# Fitting a nanobody to a charged face of a bacterial Nudix hydrolase domain

A surface crowded with charges is hard to bind, because every charged group that a binder buries gives up water and needs a partner in return. The site on this bacterial Nudix hydrolase domain-containing protein posed that problem, with glutamates and arginines interspersed among a few nonpolar side chains across a helix and neighboring strand and loop segments.

Target sequence: MVPISIKGIVFEDHKVWLRKNERKEWELPGGKLDIGEQPEEAVIRELREELGFDVSVIDIVQSHLYTINHPLTQESNVLVVSYLCNLIDKIGEFEVEGEAGKAEFNSFLISNISELNMPQFYKEGIIKAYNINQRLIKKLV

Starting nanobody: DVQLQESGGGLVQAGGSLRLSCAASGSFSDFYDPGWWRQAPGKEREFVARITRKGRIFLADSVKGRFTISIDSAENTLALQMNRLKPEDTAVYYCFAWKLQEYWGQGTQVTVSS

Here is the predicted structure of the unmutated complex.
Amino acid sequence: MVPISIKGIVFEDHKVWLRKNERKEWELPGGKLDIGEQPEEAVIRELREELGFDVSVIDIVQSHLYTINHPLTQESNVLVVSYLCNLIDKIGEFEVEGEAGKAEFNSFLISNISELNMPQFYKEGIIKAYNINQRLIKKLV
Amino acid sequence: DVQLQESGGGLVQAGGSLRLSCAASGSFSDFYDPGWWRQAPGKEREFVARITRKGRIFLADSVKGRFTISIDSAENTLALQMNRLKPEDTAVYYCFAWKLQEYWGQGTQVTVSS
């Protein structure tokens, strides 16, 4: 059974919020789908747990089978499903940051994401989500 | 349905301590991020502290280093330890639990005199 990871794309102005993982890659924040949980519920939960963000879900942006290769042992696959989210509120700060930079979060200008150490499919999904988000903002004007 | 009941509020002098407790009709392990909010007279309700299912703790800047949040699984209670209390901490404190919707207690008054 292929593992499923649910990710949230959260913009603040022209910046996107990212998490640095154990492989020193930038990725969208999110995590594993729980038993009995819908994907939209999972992204809302994960963003509260990881970033302290209260969000609503706007739309699904991308589903991508990401292959993680270990050169000596085995191929690993994970289905990544990404959602564009609206930031409603920030609820508190994480009490303890890991000394080694564990759970490192930062926001980056959209114009700068091409240079990040980040899988290409994430970069493509973020750009797609940004274009959707910008169209929604224009309609409200 | 979920019912939350706070206890431990009261009057305390500045620099003192109080411990709030919240009992739930369901298990706190079933909620994603139970926590505490507070509301001072004439102000909007504000976040104080929360703890996730995985034990990750979030605190408001104003209480960082002074307040501690924990869950006692054996007693099924959520606790807020408040140390070095200031007059600015005076408020009604609400137990809060979240599982895709919000659940609130009735509140308990904390008054810090100078």
């Amino acid at each position: 059974m292929v593992p499923i990871s649910i990710k949230g794309i959260v913009f603040e102005d022209h910046k996107v919020w990212l998490r640095k993982n154990e492989r020193k890659e930038w990725e969208l924040p999110g995590g594993k789908l729980d038993i009995g949980e819908q994907p939209e519920e999972a992204v809302i939960r994960e963003l509260r747990e990881e970033l302290g963000f209260d969000v609503s879900v706007i739309d699904i942006v991308q589903s991508h089978l990401y292959t993680i290769n270990h050169p000596l042992t085995q191929e690993s696959n994970v289905l990544v499903v990404s959602y564009l989210c609206n930031l409603i509120d920030k609820i508190g700060e994480f009490e303890v940051e890991g000394e080694a930079g564990k759970a490192e979060f930062n926001s980056f200008l959209i114009s700068n994401i091409s240079e990040l150490n980040m899988p290409q499919f994430y970069k493509e999904g973020i750009i797609k989500a940004y274009n959707i988000n910008q169209r929604l903002i224009k309609k409200l004007v | 349905d979920v019912q939350l009941q706070e206890s431990g509020g009261g009057l305390v002098q500045a620099g003192g301590s109080l411990r709030l407790s919240c009992a739930a009709s369901g298990s706190f392990s079933d909620f994603y991020d139970p926590g505490w909010w507070r509301q001072a007279p004439g102000k909007e309700r504000e976040f104080v502290a929360r703890i996730t299912r995985k034990g990750r703790i979030f605190l408001a800047d104003s209480v960082k280093g002074r307040f501690t949040i924990s869950i006692d699984s054996a007693e099924n209670t959520l606790a807020l330890q408040m140390n070095r209390l200031k007059p600015e901490d005076t408020a009604v404190y609400y137990c809060f639990a979240w599982k895709l919707q919000e659940y609130w207690g009735q509140g308990t008054q904390v008054t810090v005199s100078s």

Residues are numbered sequentially along each chain, not by an antibody scheme. All structures and changes in binding were computed, and none was checked by experiment. Each design was made from, and compared with, the current lead, the best sequence up to that point.

## 1. P34V/F58W/F96W

The nanobody's Phe58, in CDR2, lay against the target's Glu49, Leu51, Gly52, Gly92 and Phe94. Pro34 in CDR1 had no steady contact, and Phe96 in CDR3 only grazed the target's Arg48. Predicted binding was stronger, and this design became the current lead.

Trp58 traded contact with the target's Glu49 for Glu50 and Glu93, while Val34 and Trp96 stayed peripheral. Elsewhere, the binder's Tyr32 gained a hydrogen bond to target Glu37, and its Arg53 lost a salt bridge to target Glu49. The broader indole ring plausibly covered this glycine-lined patch better, though all three substitutions arrived together.

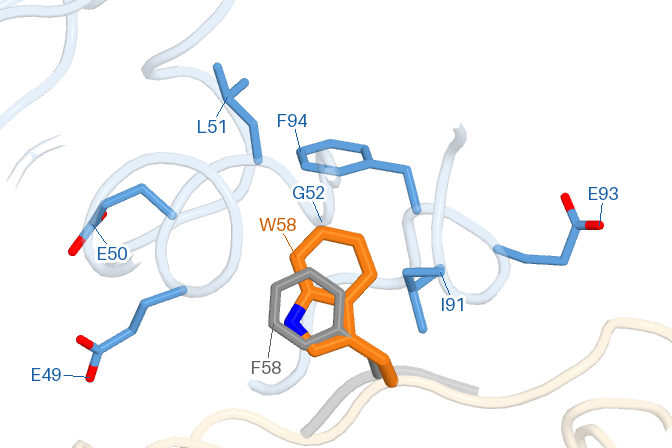
F58W is shown among target residues including Leu51, Gly52, Glu93 and Phe94, with the old side chain gray, the new one orange and the target blue. In every panel, a dashed line is a polar contact in that particular model; only those that persist from model to model count as bonds in the text.

## 2. W98Q

Trp98, in the binder's CDR3, rested on the target's Ile44 and Arg48. Replacing it was computed to be highly unfavorable, and no reliable binding pose emerged. An indole can cover both an aliphatic side chain and part of an arginine, which the smaller, polar glutamine probably could not do.

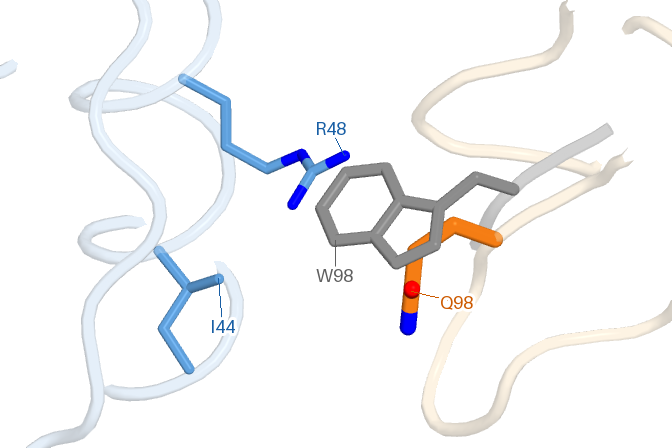
W98Q is shown beside the target's Ile44 and Arg48.

## 3. K54N/R56L/W58F

In CDR2, Lys54 formed a salt bridge with the target's Glu46 and touched Glu49, Arg56 hydrogen-bonded to the target's Glu50 backbone, and Trp58 covered the patch around Gly52. Predicted binding was much weaker, and the nanobody could not be placed with confidence. Removing two positive charges from an acidic neighborhood while shrinking the ring could explain this, but the effects could not be separated.

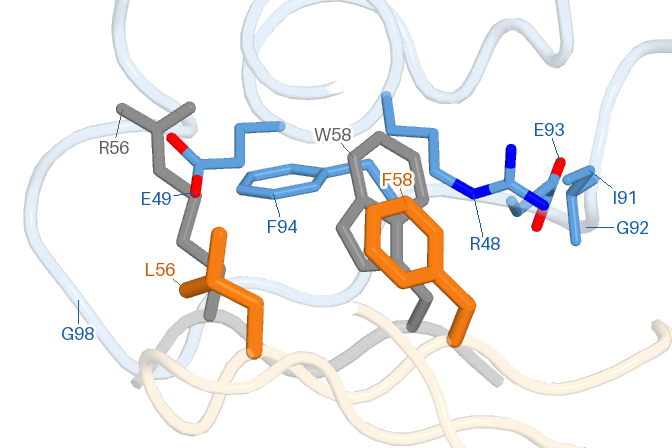
W58F and R56L are shown near the target's Glu49, Gly92, Glu93 and Phe94.

## 4. T52M/R53K/L100K

The binder's Thr52 sat against target Glu49, and Arg53 paired with target Asp34 while lying near the like-charged Arg45. In CDR3, Leu100 touched the target's Glu41 and Ile44. The combination was computed to be strongly unfavorable and gave no trustworthy pose. Methionine may have crowded Glu49, or lysine may have been a poor neighbor for Ile44.

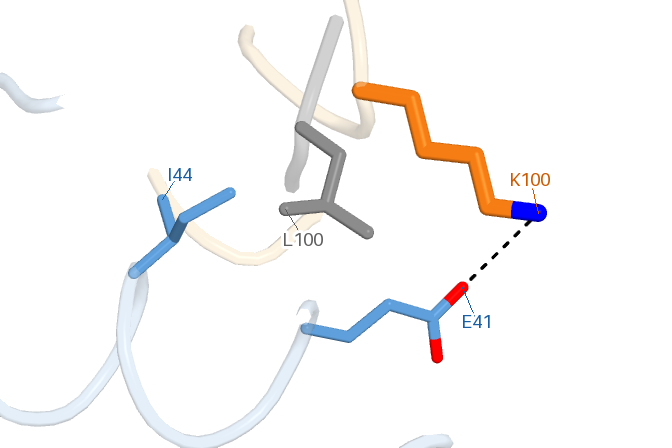
L100K is shown with the target's Glu41 and Ile44.

## 5. D33E

Asp33, in CDR1, lay against the target's Arg48 and formed a salt bridge with it. With one methylene added, predicted binding was much stronger, and the design became the current lead.

Glu33 kept the same contacts, while the binder's Trp58 gained packing against target Glu49 and a hydrogen bond to its backbone. The longer side chain may have held the salt bridge while letting CDR2 settle more closely. A substitution can thus show its effect at a different residue.

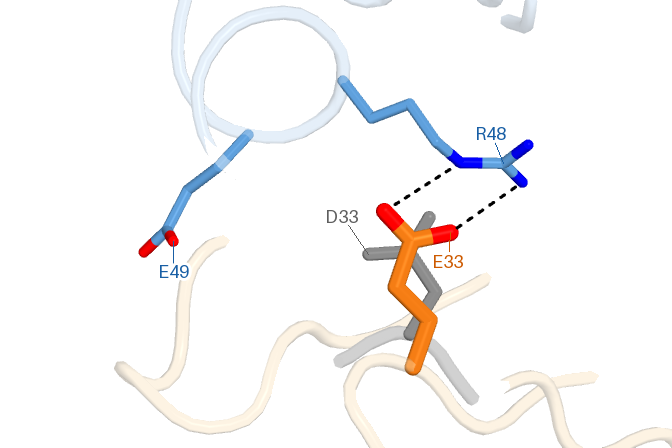
D33E is shown near the target's Arg48 and Glu49.

## 6. R50P/R53F/R56K

Three CDR2 arginines were replaced. Arg50 hydrogen-bonded to the backbones of the target's Arg48 and Ile91, Arg53 paired with target Asp34, and Arg56 now lay on target Glu49 and Phe94. Predicted binding fell sharply, leaving no dependable pose. Proline and phenylalanine cannot supply those polar interactions, and proline may also have distorted the strand leading into the loop.

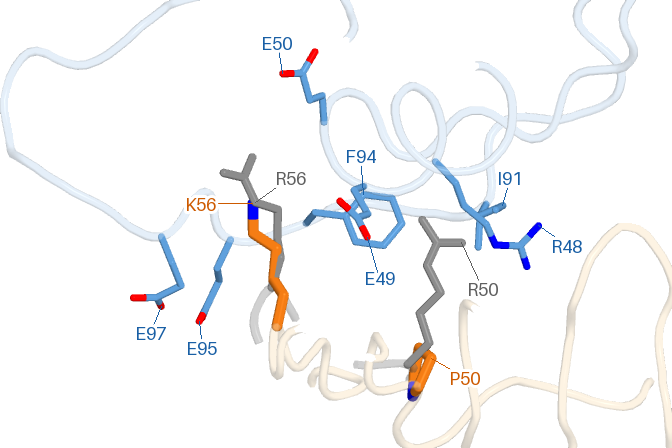
R56K and R50P are shown with the target's Arg48, Glu49, Ile91 and Phe94.

## 7. E33D/W58F

The binder's Glu33 paired with target Arg48, and Trp58 both packed around target Gly52 and hydrogen-bonded to the Glu49 backbone. Reverting both was computed to be very unfavorable, and the pose became uncertain.

This sequence differed from design 1 only at position 58, which supported a role for tryptophan there. Yet the starting nanobody had docked with both Asp33 and Phe58, so their effect apparently depended on the surrounding sequence.

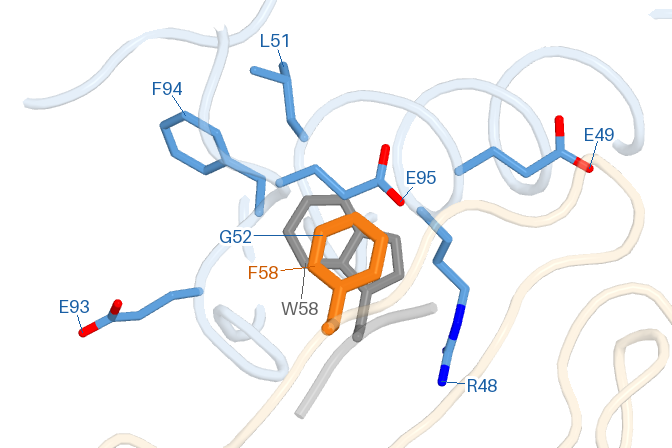
W58F is shown near the target's Glu49, Leu51, Gly52 and Phe94.

## 8. V34M/W58F/W96F

Here Trp58 and its broad contact patch were changed along with two peripheral binder residues: Val34, with no steady contact, and Trp96, which skimmed target Arg48. Predicted binding was weaker.

Phe58 touched only the target's Glu49, Gly52 and Phe94 and, having no ring NH, lost the backbone hydrogen bond. Hydrogen bonds from the binder's Thr52 to target Glu49 and from framework Lys64 to the target's Phe94 backbone also disappeared. Met34 and Phe96 remained peripheral, making the smaller ring at 58 the likeliest cause.

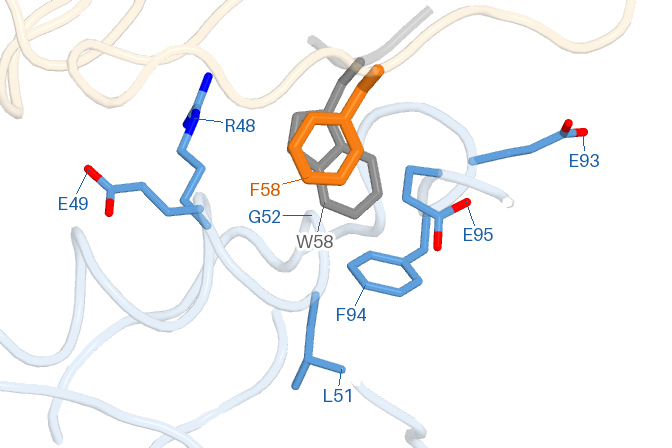
W58F is shown against the target's Leu51, Gly52, Glu93 and Phe94.

## 9. R50W/W96K/L100W

The binder's Arg50 bonded to the target's backbone at Arg48 and Ile91, Trp96 brushed Arg48, and Leu100 lay on Glu41 and Ile44. The computed effect was severely unfavorable, with no convincing pose. Tryptophan probably could not reproduce the arginine's hydrogen bonds, and Lys96 may have brought an unwelcome positive charge toward the target's Arg48.

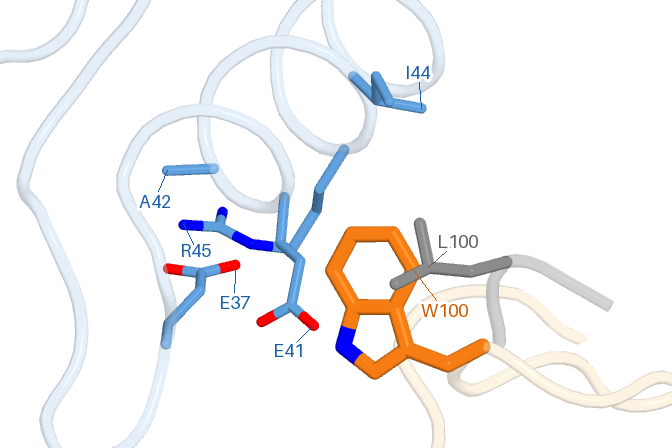
L100W is shown near the target's Glu41, Ile44 and Arg45.

## 10. E33G

This substitution removed the binder side chain that packed against and neutralized the target's Arg48. Predicted binding was far weaker, and no pose could be assigned reliably. Loss of the salt bridge was the simplest explanation, although glycine may also have loosened CDR1.

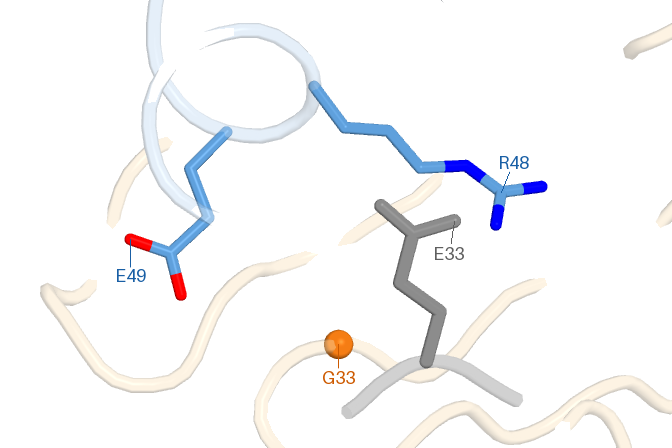
E33G is shown beside the target's Arg48 and Glu49.

## 11. Y32H/R50Y/L59I

Tyr32, in CDR1, hydrogen-bonded to target Glu37 and leaned on Arg45. In CDR2, Arg50 held the target's Arg48 and Ile91 backbones, while Leu59 made a main-chain hydrogen bond with target Glu93 and touched Glu95. The set was computed to be highly unfavorable and yielded no credible pose. Every replacement of Arg50 had now ended this way, suggesting that its hydrogen bonds mattered, but it was never changed alone.

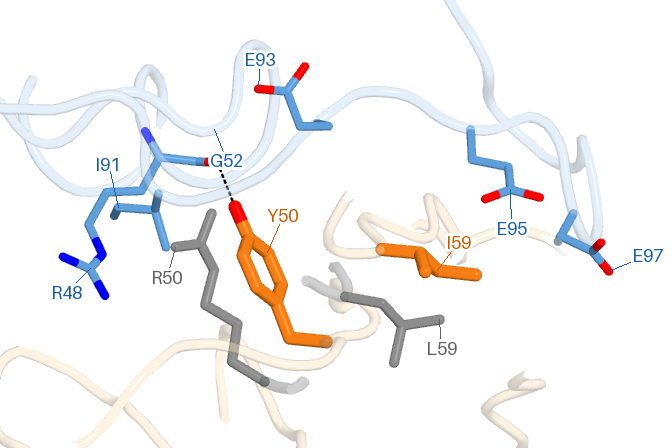
R50Y and L59I are shown with the target's Arg48, Ile91, Glu93 and Glu95.

## 12. T52I

The binder's Thr52 both touched and hydrogen-bonded to target Glu49. Isoleucine, also β-branched but lacking a hydroxyl, made predicted binding much weaker.

Ile52 still touched Glu49 without bonding to it, and the binder's Lys54 lost its contact with that residue and its salt bridge to target Glu46. The larger, nonpolar side chain probably deprived the carboxylate of a partner and displaced the neighboring loop.

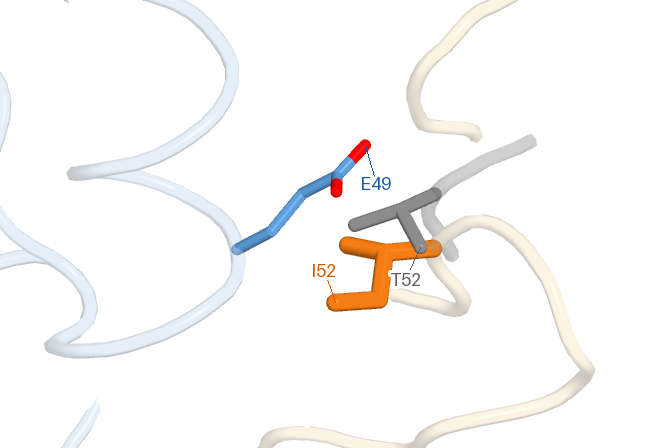
T52I is shown against the target's Glu49.

## 13. R56H/E102D

The binder's Arg56 lay on target Glu49 and Phe94, whereas Glu102, in CDR3, had no steady contact. The pair was computed to be favorable and became the current lead.

His56 kept those contacts, added the target's Glu97 and Gly98, and hydrogen-bonded to the Gly98 backbone. The binder's Lys54 also gained a backbone hydrogen bond to target Glu49. Asp102 stayed clear of the target, so the compact imidazole's fit against this loop was the probable source of the gain, though it was not tested alone.

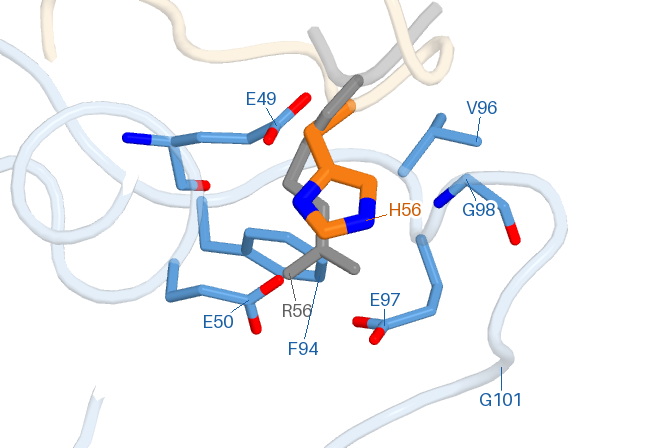
R56H is shown among the target's Glu49, Phe94, Glu97 and Gly98.

## 14. Y32F/L59N/L100F

In the lead, Tyr32 engaged the target's Glu37 and Arg45, Leu59 its Glu93 and Glu95, and Leu100 its Glu41 and Ile44. Predicted binding weakened.

Asn59 kept the main-chain bond and added a hydrogen bond to target Glu95, Phe100 reached target Arg45, and His56 bonded to target Glu49. However, Phe32 lost the bond to Glu37, and the binder's Arg50, Lys54 and Trp58 lost hydrogen bonds to the target's Arg48–Glu49 segment. The new contacts apparently did not repay those losses.

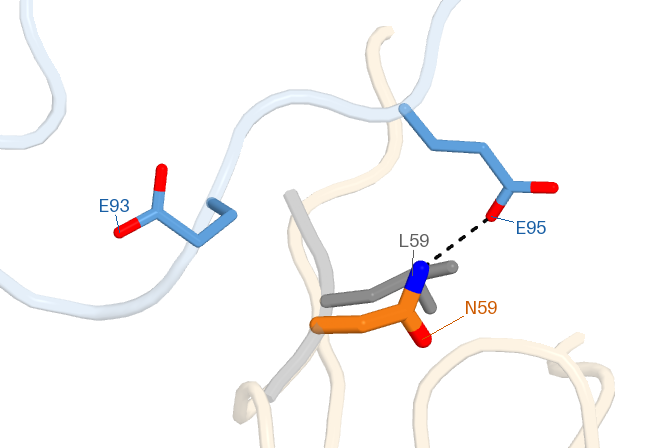
L59N is shown with the target's Glu93 and Glu95.

## 15. E33Y/H56Y/W98D

The binder's Glu33 and Trp98 both contacted target Arg48, with Trp98 also covering Ile44, while His56 nestled against the target's Gly98 loop. Predicted binding dropped steeply, and the pose was no longer well defined. Designs 2 and 10 had shown that positions 98 and 33 were each sensitive, so this result said little about Tyr56.

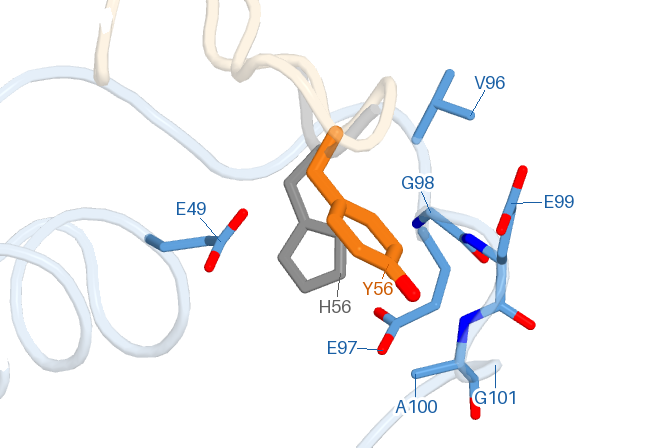
H56Y is shown near the target's Glu49, Glu97 and Gly98, with the variant laid onto the earlier design's pose.

## 16. Y32F/T52A/L59I

The hydroxyls of the binder's Tyr32 and Thr52 bonded to target Glu37 and Glu49, respectively, and Leu59 lay along target Glu93 and Glu95. These substitutions were computed to be unfavorable.

Ile59 preserved the leucine's contacts, but both hydroxyl bonds vanished and Ala52 scarcely reached Glu49. The binder's Arg50 also lost its bond to the target's Arg48 backbone, and Lys54 left Glu49. Since both a larger and a smaller nonpolar residue at 52 had accompanied losses, the hydroxyl seemed to matter beyond size alone.

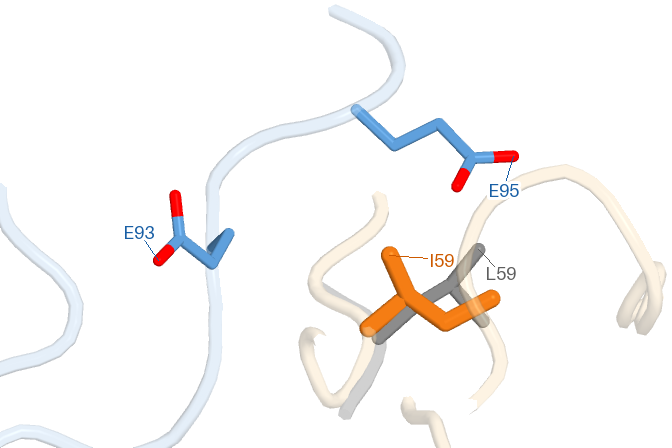
L59I is shown beside the target's Glu93 and Glu95.

## 17. Y32E/R53H

The binder's Tyr32 bonded to target Glu37 and rested on Arg45, while Arg53 paired with target Asp34. Predicted binding was weaker.

Glu32 touched Arg45 without forming a salt bridge and lost the bond to Glu37, and His53 made no steady contact. The binder's His56 gained a hydrogen bond to target Glu49, but Lys54 and Trp58 lost theirs. Histidine was probably too short and too weakly charged to replace the arginine, and Glu32 may have been repelled by Glu37.

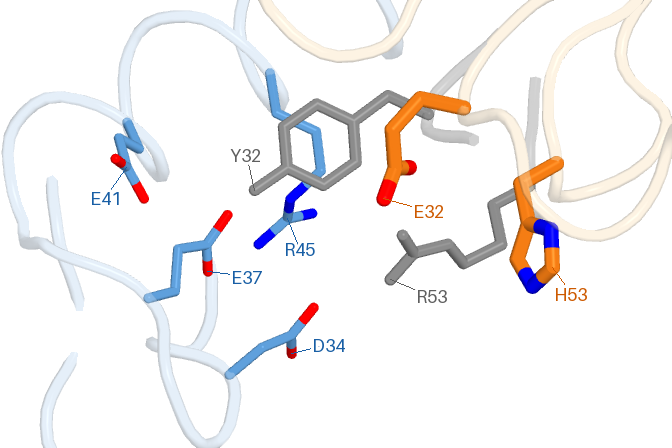
Y32E and R53H are shown near the target's Asp34, Glu37, Glu41 and Arg45.

## The resulting nanobody

Design 13 was the best overall, carrying D33E/P34V/R56H/F58W/F96W/E102D relative to the start. Its predicted binding was much stronger than the starting nanobody's, and its interface was modelled with moderate confidence.

Final sequence: DVQLQESGGGLVQAGGSLRLSCAASGSFSDFYEVGWWRQAPGKEREFVARITRKGHIWLADSVKGRFTISIDSAENTLALQMNRLKPEDTAVYYCWAWKLQDYWGQGTQVTVSS

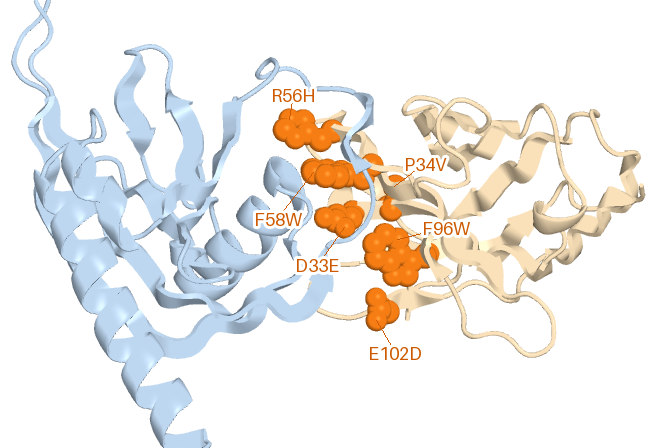
The whole final complex is shown with the target pale blue, the binder pale orange and the side chains that differ from the start as orange spheres.

## What this target wants from a binder

The predictions favored a binder built around the target's Arg48 and Glu49. Single substitutions gave the clearest evidence: glutamate at binder position 33 to pair with Arg48, tryptophan at 98 to cover Ile44 and Arg48, and a small hydroxyl-bearing threonine at 52 to bond with Glu49. Tryptophan was also preferred at 58, where it offered both a broad ring and a hydrogen-bond donor.

Combined substitutions gave weaker support for histidine at 56 against the target's Gly98 loop, Tyr32 for target Glu37, Arg50 for the target's backbone, and Arg53 and Lys54 for target Asp34 and Glu46. Binder residues 57 and 59 paired with the target's Glu93–Val96 strand through the main chain, and 34, 96 and 102 made little or no contact.

The predictions argued against removing charges or hydroxyls that already had partners, shrinking the tryptophans at 58 and 98, and adding peripheral contacts at the expense of the hydrogen bonds around the target's Arg48 and Glu49.